# Design review: a minibinder for UPF0235 protein COO20_20815

The target was UPF0235 protein COO20_20815 from Thalassospira.

Target sequence: MIAKPACEMLPDGGAVRLYLRLTPKASRNAVGGCHQDADGQCRLKATVTTVPENGKANEALVKLLAKTAKWPKSAIEIVSGQTDRNKVLTIAGDAMQIMAQINIWTGEN

Starting minibinder, 80 residues: SIRYEEIVTFKSPYADIEARLTLYDKYAVLRVRIRDKKGKVYEVTYKSKGLHKLIKDKDFAKKLIRFLGNNIAYTVLKQQ

Folding the sequences together gives this model.
């Protein structure tokens, strides 16, 4: 089974789809590492200290990604998994820069 | 006006890939040539104003080119 990458460029070339696994109520806010699902899907790992209820963890996740990567918060959208640890996001903008930043976070060589 | 250029050729699970990164003063161009398992060739080119800011050295650049090439090959071939 071939591993599916944690991100992929969208067909219009102006955005990147990101597969992510979020752990709420963690000891610190962090982005980094890769988690592989049972189906072979790699996911960027992220932790937030925030509770999961009322969308708080999602809000903290978007803030963390925006701050860490210097992406506009408005460019980041959770498109799947609003109530799930396994999320799909889209990041609008410079697709090459976005994919490169995700690679830095996943630690893939 | 070219500040740096690197070509990385490799085999991935998806294809045979040749990726060329060219860094100019204010932007980067990535050209990726992909030969699929059936021998069909695809070529795509991307321009980026932010990519060059993430490149710290030659070794890092080579690894990044490999990652980008592999992910682009996956995306291009998936759309077929």
């Amino acid at each position: 089974m071939i591993a599916k990458p944690a991100c992929e460029m969208l067909p219009d070339g102006g955005a990147v789809r990101l597969y992510l696994r979020l752990t709420p109520k963690a000891s610190r806010n962090a982005v980094g590492g890769c988690h592989q699902d049972a189906d072979g899907q790699c996911r960027l790992k992220a932790t937030v200290t925030t509770v999961p209820e009322n969308g708080k963890a999602n809000e903290a996740l978007v803030k963390l990604l925006a701050k860490t990567a210097k992406w506009p918060k408005s460019a980041i959208e959770i498109v799947s998994g609003q109530t799930d640890r396994n999320k799909v996001l889209t990041i609008a903008g410079d697709a090459m820069q976005i994919m490169a930043q995700i690679n830095i976070w996943t630690g893939e060589n | 006006s070219i500040r740096y250029e690197e070509i990385v050729t490799f085999k991935s699970p998806y294809a045979d890939i040749e990726a060329r990164l060219t860094l100019y003063d204010k932007y980067a161009v990535l050209r990726v040539r992909i030969r699929d398992k059936k021998g069909k060739v695809y070529e795509v080119t991307y321009k980026s104003k932010g990519l060059h800011k993430l490149i710290k050295d030659k070794d890092f650049a080579k690894k990044l080119i490999r990652f980008l090439g592999n992910n682009i090959a996956y995306t291009v071939l998936k759309q077929q």

Every structure and effect described here came from computational prediction, not from measurement.

## Trial 1: p.Thr9Arg

The replacement p.Thr9Arg, made in the starting binder, left predicted binding essentially unchanged. Position 9 lay in the binder's first strand, where neither threonine nor the longer, positively charged arginine kept a steady contact with the target. Elsewhere, binder Gln79 met target Pro11 and binder Asn71 lost touch with target Pro5. The starting design remained the parent, the best design so far and the basis for the next trial.

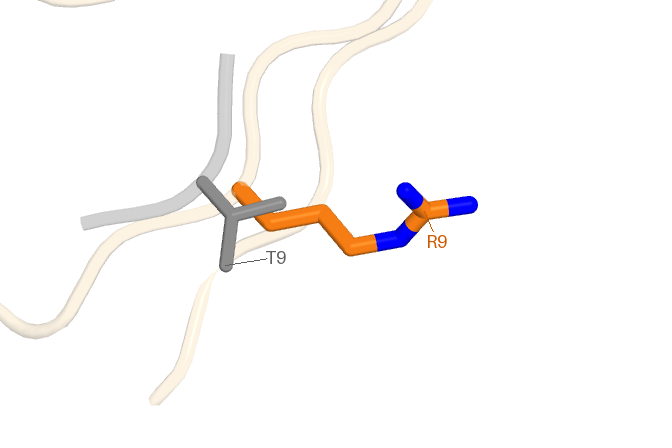
Close-up of p.Thr9Arg, with the old side chain gray and the new one orange; target residues, blue in close-ups, are too distant to appear here. Throughout, dashed lines are the polar contacts of just the one model drawn; the description keeps to bonds found in a majority of the models.

## Trial 2: p.Asp57Asn

With p.Asp57Asn, the modelled interface was about as good as the parent's. The replacement removed a negative charge from a binder loop position that had no lasting target contact before or after. Contacts of binder Phe67 with target Glu108 and binder Asn71 with target Pro5 disappeared at no evident cost. The parent was kept.

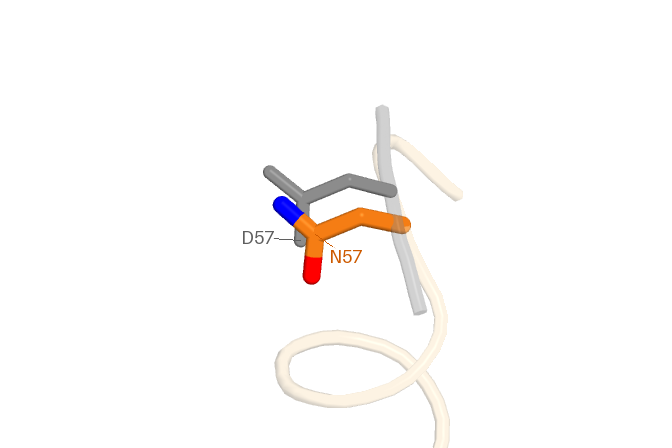
The site of p.Asp57Asn, with no target residue near enough to be drawn.

## Trial 3: p.Leu68Val

The replacement p.Leu68Val reduced predicted binding. In the binder's second helix, leucine had rested against target Met99, whereas valine touched target Ala100 instead. Binder Ile72 lost target Met96, which binder Leu30 now reached, and binder Phe67 lost target Glu108. Valine is shorter, branches next to the backbone and suits helices less well, so it probably fitted this hydrophobic patch poorly. Leu68 stayed.

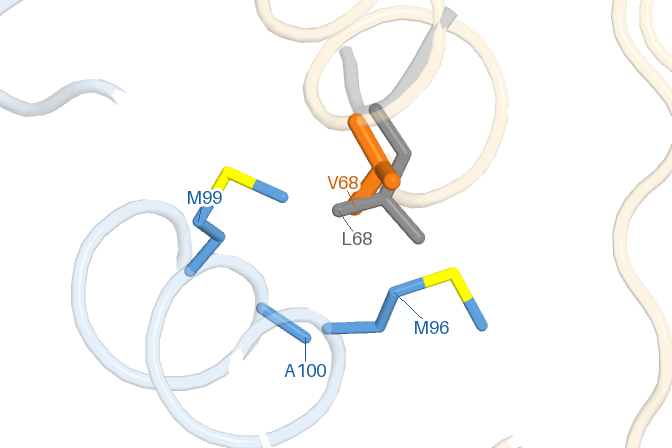
The replacement p.Leu68Val beside target Met96, Met99 and Ala100.

## Trial 4: p.Leu54Met

The design carrying p.Leu54Met was predicted to bind more tightly. Leucine, in the binder's first helix, had lain against Gln97 and Ala100 on a target helix. Methionine kept both and extended to target Gln101, while binder Ile72 picked up target Met9. Its longer, flexible side chain plausibly followed the helical surface further while staying hydrophobic. This design became the parent.

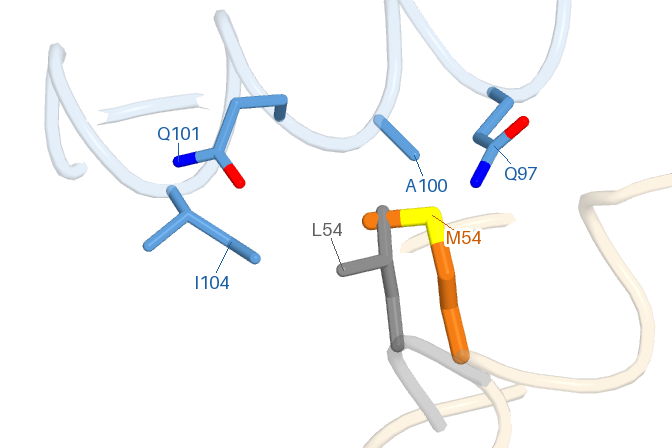
The replacement p.Leu54Met with target Gln97, Ala100, Gln101 and Ile104.

## Trial 5: p.Gly50Thr

After p.Gly50Thr, the modelled interface deteriorated. Glycine, in the binder's first helix, had made a hydrogen bond through its backbone to target Asp94. Threonine preserved it and also bonded to Asp94 through its side chain, but binder Met54 lost target Gln101 and binder Phe60 lost target Ile104. Branching close to the backbone may have shifted the nearby packing, costing more than the added bond supplied. The replacement was dropped.

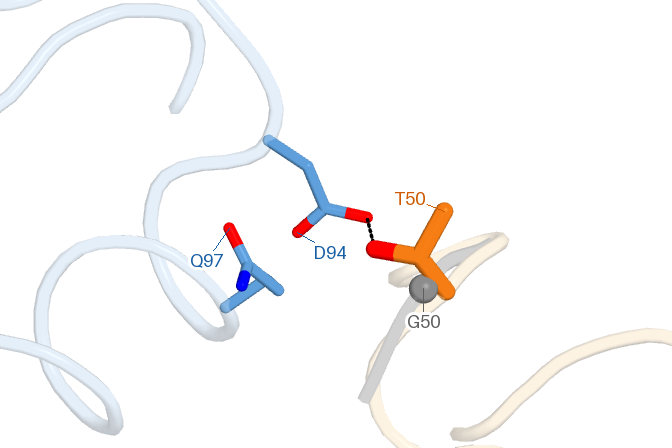
Target Asp94 and Gln97 around the site of p.Gly50Thr.

## Trial 6: p.Asn71Met

The replacement p.Asn71Met brought a predicted gain. Old and new residues alike touched target Pro5 and Met99 from the binder's second helix, but methionine probably suited these nonpolar partners better than a polar amide did.

The surrounding contacts also changed. Binder Thr75 settled against target Met9 and hydrogen-bonded to its backbone, and binder Gln79 reached target Pro11. Meanwhile, binder loop residues Pro13 and Tyr14 left target Ile2, and Tyr14 lost its hydrogen bond to the backbone of target Ala3. The gain may therefore have reflected this rearrangement as well as local chemistry. The design with Met54 and Met71 became the parent.

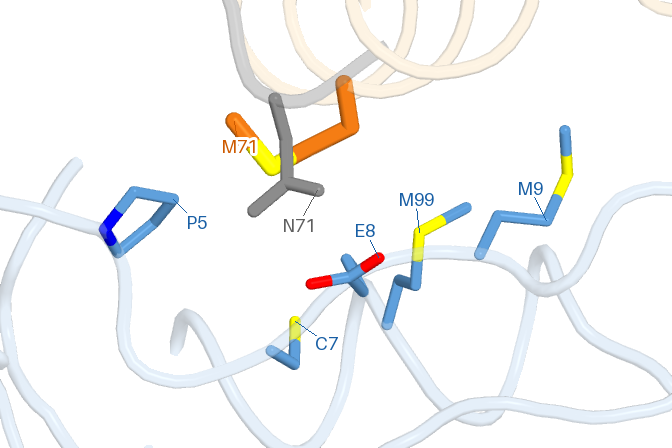
The replacement p.Asn71Met among target Pro5, Cys7, Glu8, Met9 and Met99.

## Trial 7: p.Thr75Met

For p.Thr75Met, the predicted effect was neutral. At this position in the binder's second helix, methionine gave up threonine's hydrogen bond to the backbone of target Met9, stayed against that residue and added target Pro11. Binder Ile72 also lost target Met9. The wider nonpolar contact may have offset these losses. The parent kept Thr75.

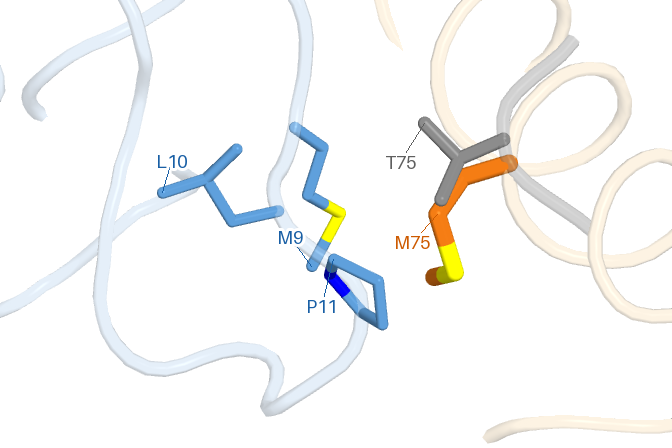
A view of p.Thr75Met with target Met9, Leu10 and Pro11.

## Trial 8: p.Leu68Phe

The replacement p.Leu68Phe caused a large predicted loss. Leucine had contacted target Met99, and the aromatic ring reached target Met96 and Ala100 as well. Binder Pro13, Leu30 and Leu64 gained target Ile2, Met96 and Asn103, respectively. However, binder Ile72, Thr75 and Gln79 lost their respective packing against target Met96, Met9 and Pro11.

The ring may have wedged that end of the second helix out of place. Both valine and phenylalanine had separated binder Ile72 from target Met96, suggesting that the site depended on leucine's particular shape. Leu68 was retained.

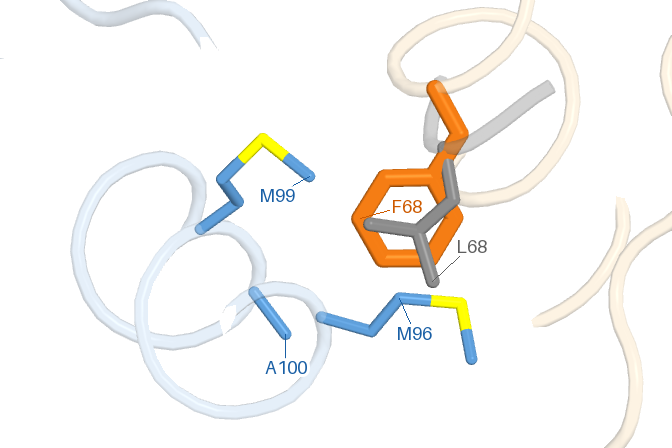
Target Met96, Met99 and Ala100 around p.Leu68Phe.

## Trial 9: p.Gln79Met

With p.Gln79Met, predicted binding stayed about the same. Both side chains leaned on target Pro11 from the end of the binder's second helix, and no other contact changed. This site may have been too exposed to reward extra hydrophobicity. The replacement was not carried forward.

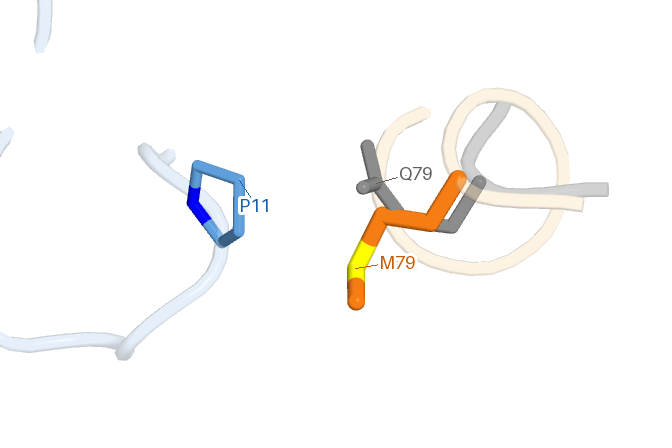
The replacement p.Gln79Met next to target Pro11.

## Trial 10: p.Lys63Gln

The replacement p.Lys63Gln had no appreciable predicted effect. Lysine, in the binder's second helix, had touched Asn109 at the end of the target chain, while the uncharged glutamine found no steady partner. Binder Gln79 gained a hydrogen bond to the backbone of target Pro11. The lysine contact appeared to contribute little, and the parent stood.

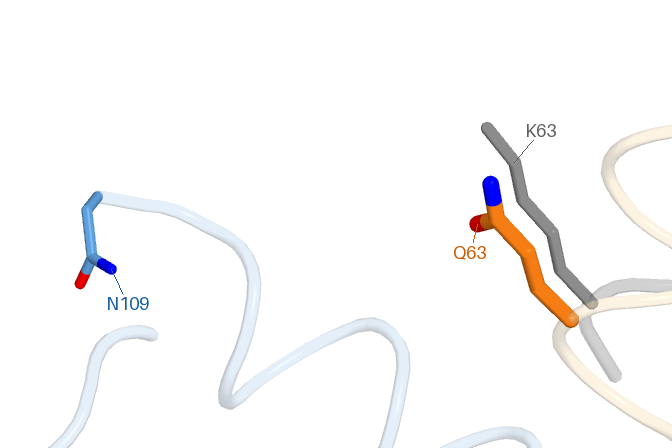
The site of p.Lys63Gln with target Asn109.

## Trial 11: p.Thr75Val

The p.Thr75Val design was predicted to bind about as well as the parent. Valine, similar to threonine in shape but lacking its hydroxyl, remained against target Met9 without bonding to its backbone. Binder Gln79 also parted from target Pro11. The result suggested that the hydrogen bond gave little net benefit, perhaps because the same groups can bond with water. Thr75 stayed.

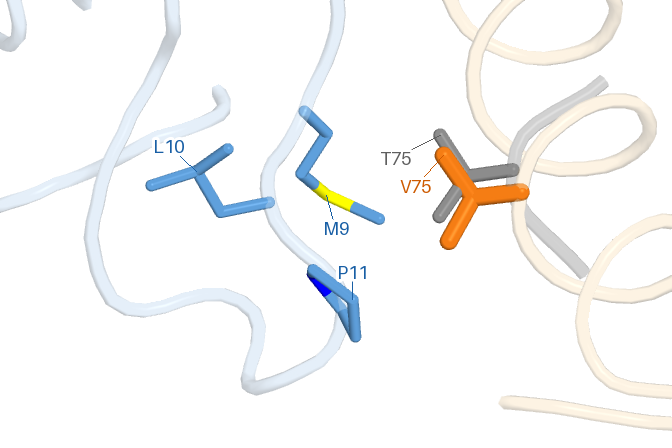
The replacement p.Thr75Val alongside target Met9, Leu10 and Pro11.

## Trial 12: p.Gly50His

Following p.Gly50His, the modelled interface neither improved nor deteriorated appreciably. Histidine kept the backbone hydrogen bond to target Asp94 and laid its side chain against target Asp94 and Gln97. A large residue could thus be accommodated, which pointed to threonine's branched shape, more than its size, as the earlier difficulty. The parent retained Gly50.

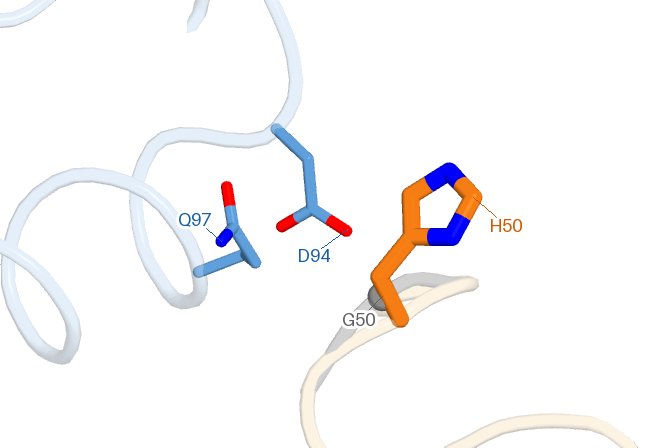
A view of p.Gly50His with target Asp94 and Gln97.

## Trial 13: p.Phe67Leu

The p.Phe67Leu design was predicted to bind far more weakly. From the binder's second helix, phenylalanine had spanned target Met99 and Asn103, but leucine reached only Asn103. Binder Ile72 lost target Met9 and binder Gln79 lost target Pro11, although binder Met71 gained target Cys7. The broad ring probably covered Met99 in a way that the smaller side chain could not. Phe67 was kept.

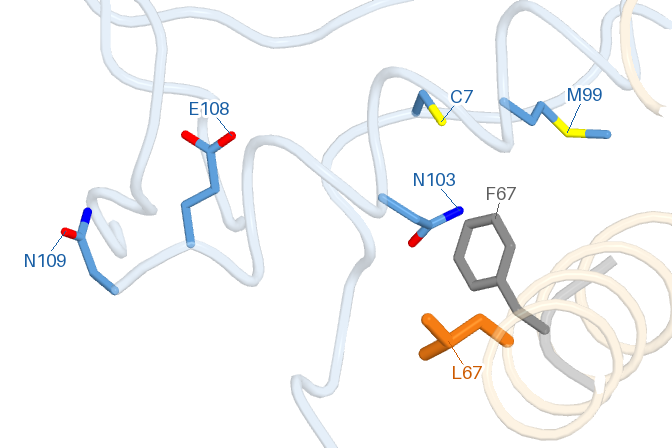
The replacement p.Phe67Leu among target Cys7, Met99, Asn103, Glu108 and Asn109.

## Trial 14: p.Lys63His

The replacement p.Lys63His left predicted binding much as it was. Lysine's contact with target Asn109 gave way to a hydrogen bond between histidine and target Asn103. Exchanging one polar partner for another, probably near solvent, seemed an even trade. The parent was unchanged.

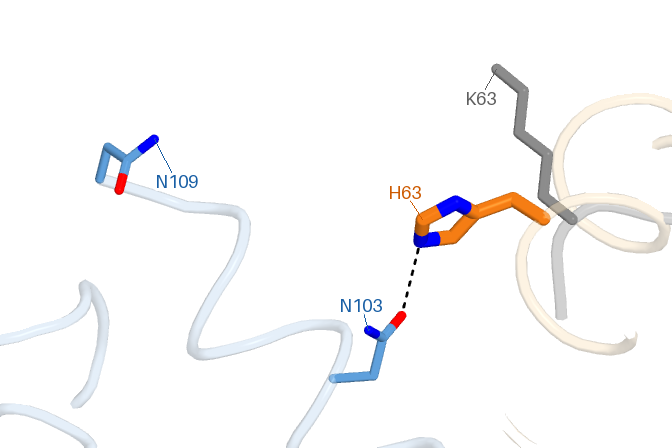
Target Asn103 and Asn109 near p.Lys63His.

## Trial 15: p.Ser48Gln

For p.Ser48Gln, the predicted effect was strongly negative. Serine, in the binder's fourth strand, had hydrogen-bonded to target Asp94 while sitting against target Met96. With glutamine, the binder could not be placed reliably on the target, so its new contacts were unknown. One possible explanation was that a small hydroxyl side chain fitted where a longer amide had no room. Ser48 remained.

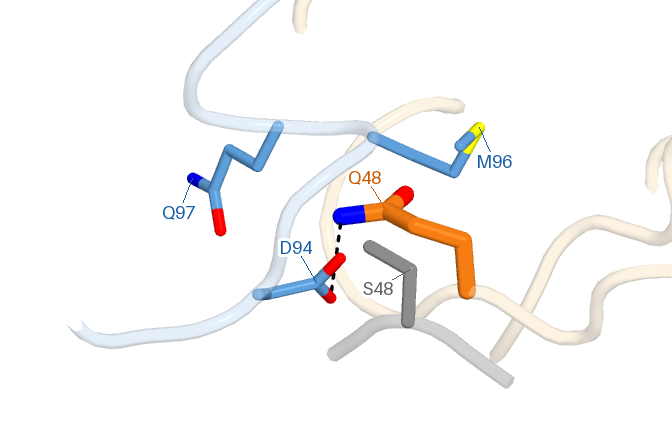
The site of p.Ser48Gln with target Asp94, Met96 and Gln97.

## Trial 16: p.Lys63Arg

With p.Lys63Arg, there was no clear predicted gain or loss. Arginine preserved both the positive charge and the contact with target Asn109, and its larger charged group found no additional partner. The parent was kept.

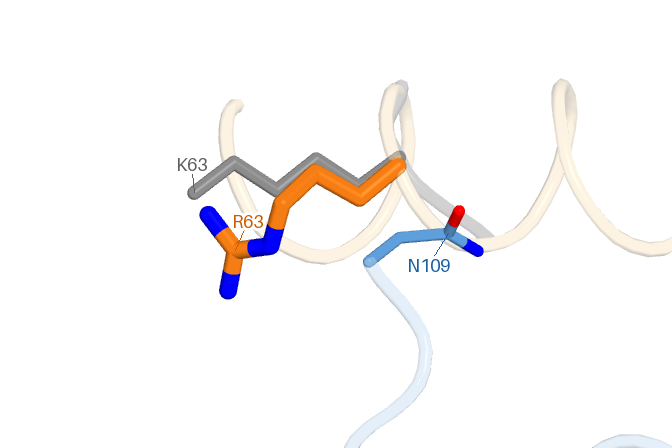
The replacement p.Lys63Arg beside target Asn109.

## Trial 17: p.Phe67Ile

The replacement p.Phe67Ile sharply reduced predicted binding. Like leucine, isoleucine held on to target Asn103 but lost target Met99, and binder Ile72 again left target Met9. Binder Met71 moved from target Pro5 to Cys7, while binder Pro13 regained target Ile2. The similar results with leucine and isoleucine implied that hydrophobicity alone was insufficient without the ring's reach or flat face. The parent retained Phe67.

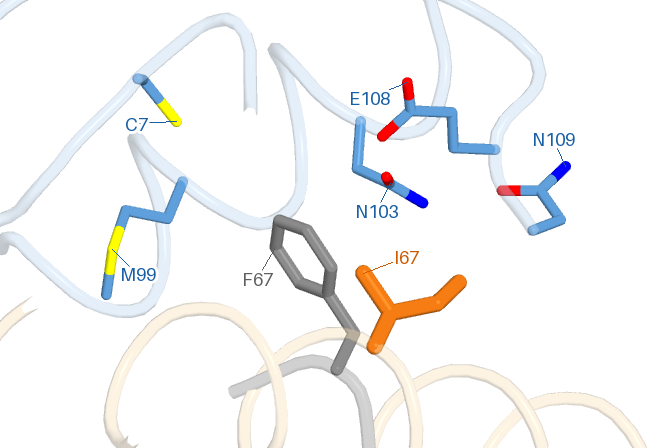
Target Cys7, Met99, Asn103, Glu108 and Asn109 around p.Phe67Ile.

## Trial 18: p.Lys63Ser

After p.Lys63Ser, predicted binding was effectively unchanged. The short serine lost lysine's contact with target Asn109 and made no steady substitute. Since no contact was gained elsewhere, this supported the view that neither length nor charge mattered much here. Lys63 stayed.

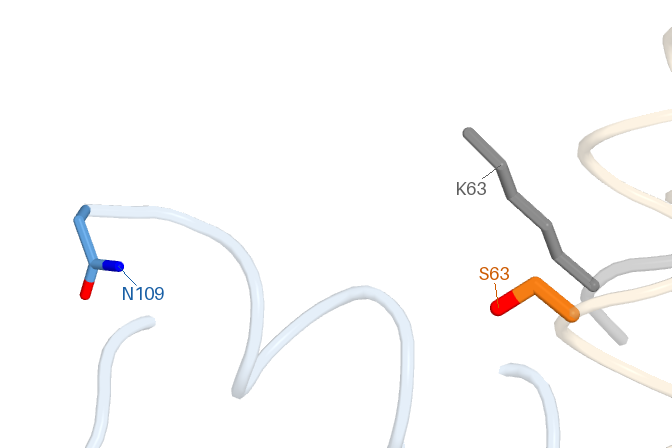
A view of p.Lys63Ser with target Asn109.

## Trial 19: p.Thr75Tyr

The replacement p.Thr75Tyr gave a modelled interface on a par with the parent's. Tyrosine stretched across target Met9, Leu10 and Pro11 but lacked threonine's hydrogen bond to the Met9 backbone, and binder Gln79 lost target Pro11. The position appeared to accept bulk without rewarding it, and the replacement was not adopted.

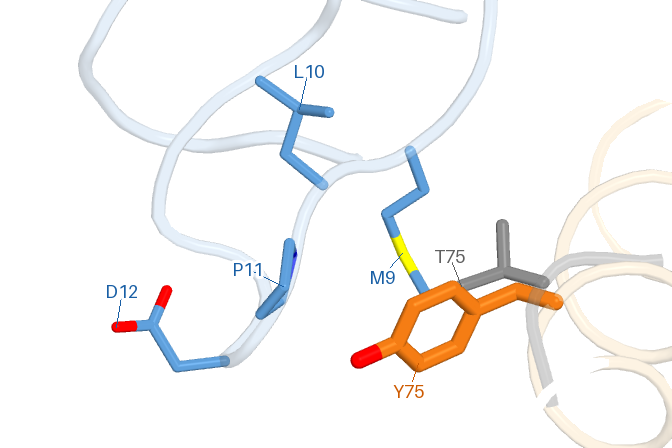
The replacement p.Thr75Tyr along target Met9, Leu10, Pro11 and Asp12.

## Resulting design: p.Leu54Met/p.Asn71Met

The best design overall carried p.Leu54Met/p.Asn71Met. It was predicted to bind more tightly than the starting design, and its interface was modelled with confidence.

Final sequence: SIRYEEIVTFKSPYADIEARLTLYDKYAVLRVRIRDKKGKVYEVTYKSKGLHKMIKDKDFAKKLIRFLGNMIAYTVLKQQ

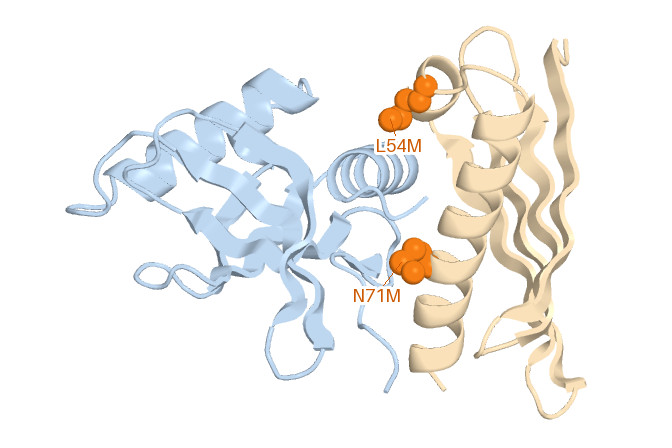
The whole final complex, with the target pale blue, the binder pale orange and the side chains of p.Leu54Met/p.Asn71Met as orange spheres.

## What this target wants from a binder

The predictions favored closely fitted hydrophobic side chains over target Met96, Met99 and Ala100, extending to target Pro5 and Met9. On the binder, this meant aromatic phenylalanine at 67, leucine at 68, and flexible methionines at 54 and 71. Binder Tyr46, Leu51, Phe60, Leu64 and Ile72 completed the nonpolar surface, and binder Lys78 formed a salt bridge with target Glu8 while lying near the like-charged target Arg17. Those positions were never varied, so their importance remained untested.

At target Asp94, the predictions favored a small hydrogen-bonding serine at binder position 48, accompanied by backbone hydrogen bonds from binder Lys49 and Gly50. Binder positions 9, 57, 63, 75 and 79 tolerated every replacement tried, without a predicted gain.

The replacements to avoid, by these predictions, were chiefly glutamine at 48, leucine or isoleucine at 67 and phenylalanine at 68, followed by valine at 68 and threonine at 50. An added contact was not enough by itself: the predicted gains came from nonpolar side chains that kept their existing partners and left the packing around target Met96 and Met99 intact.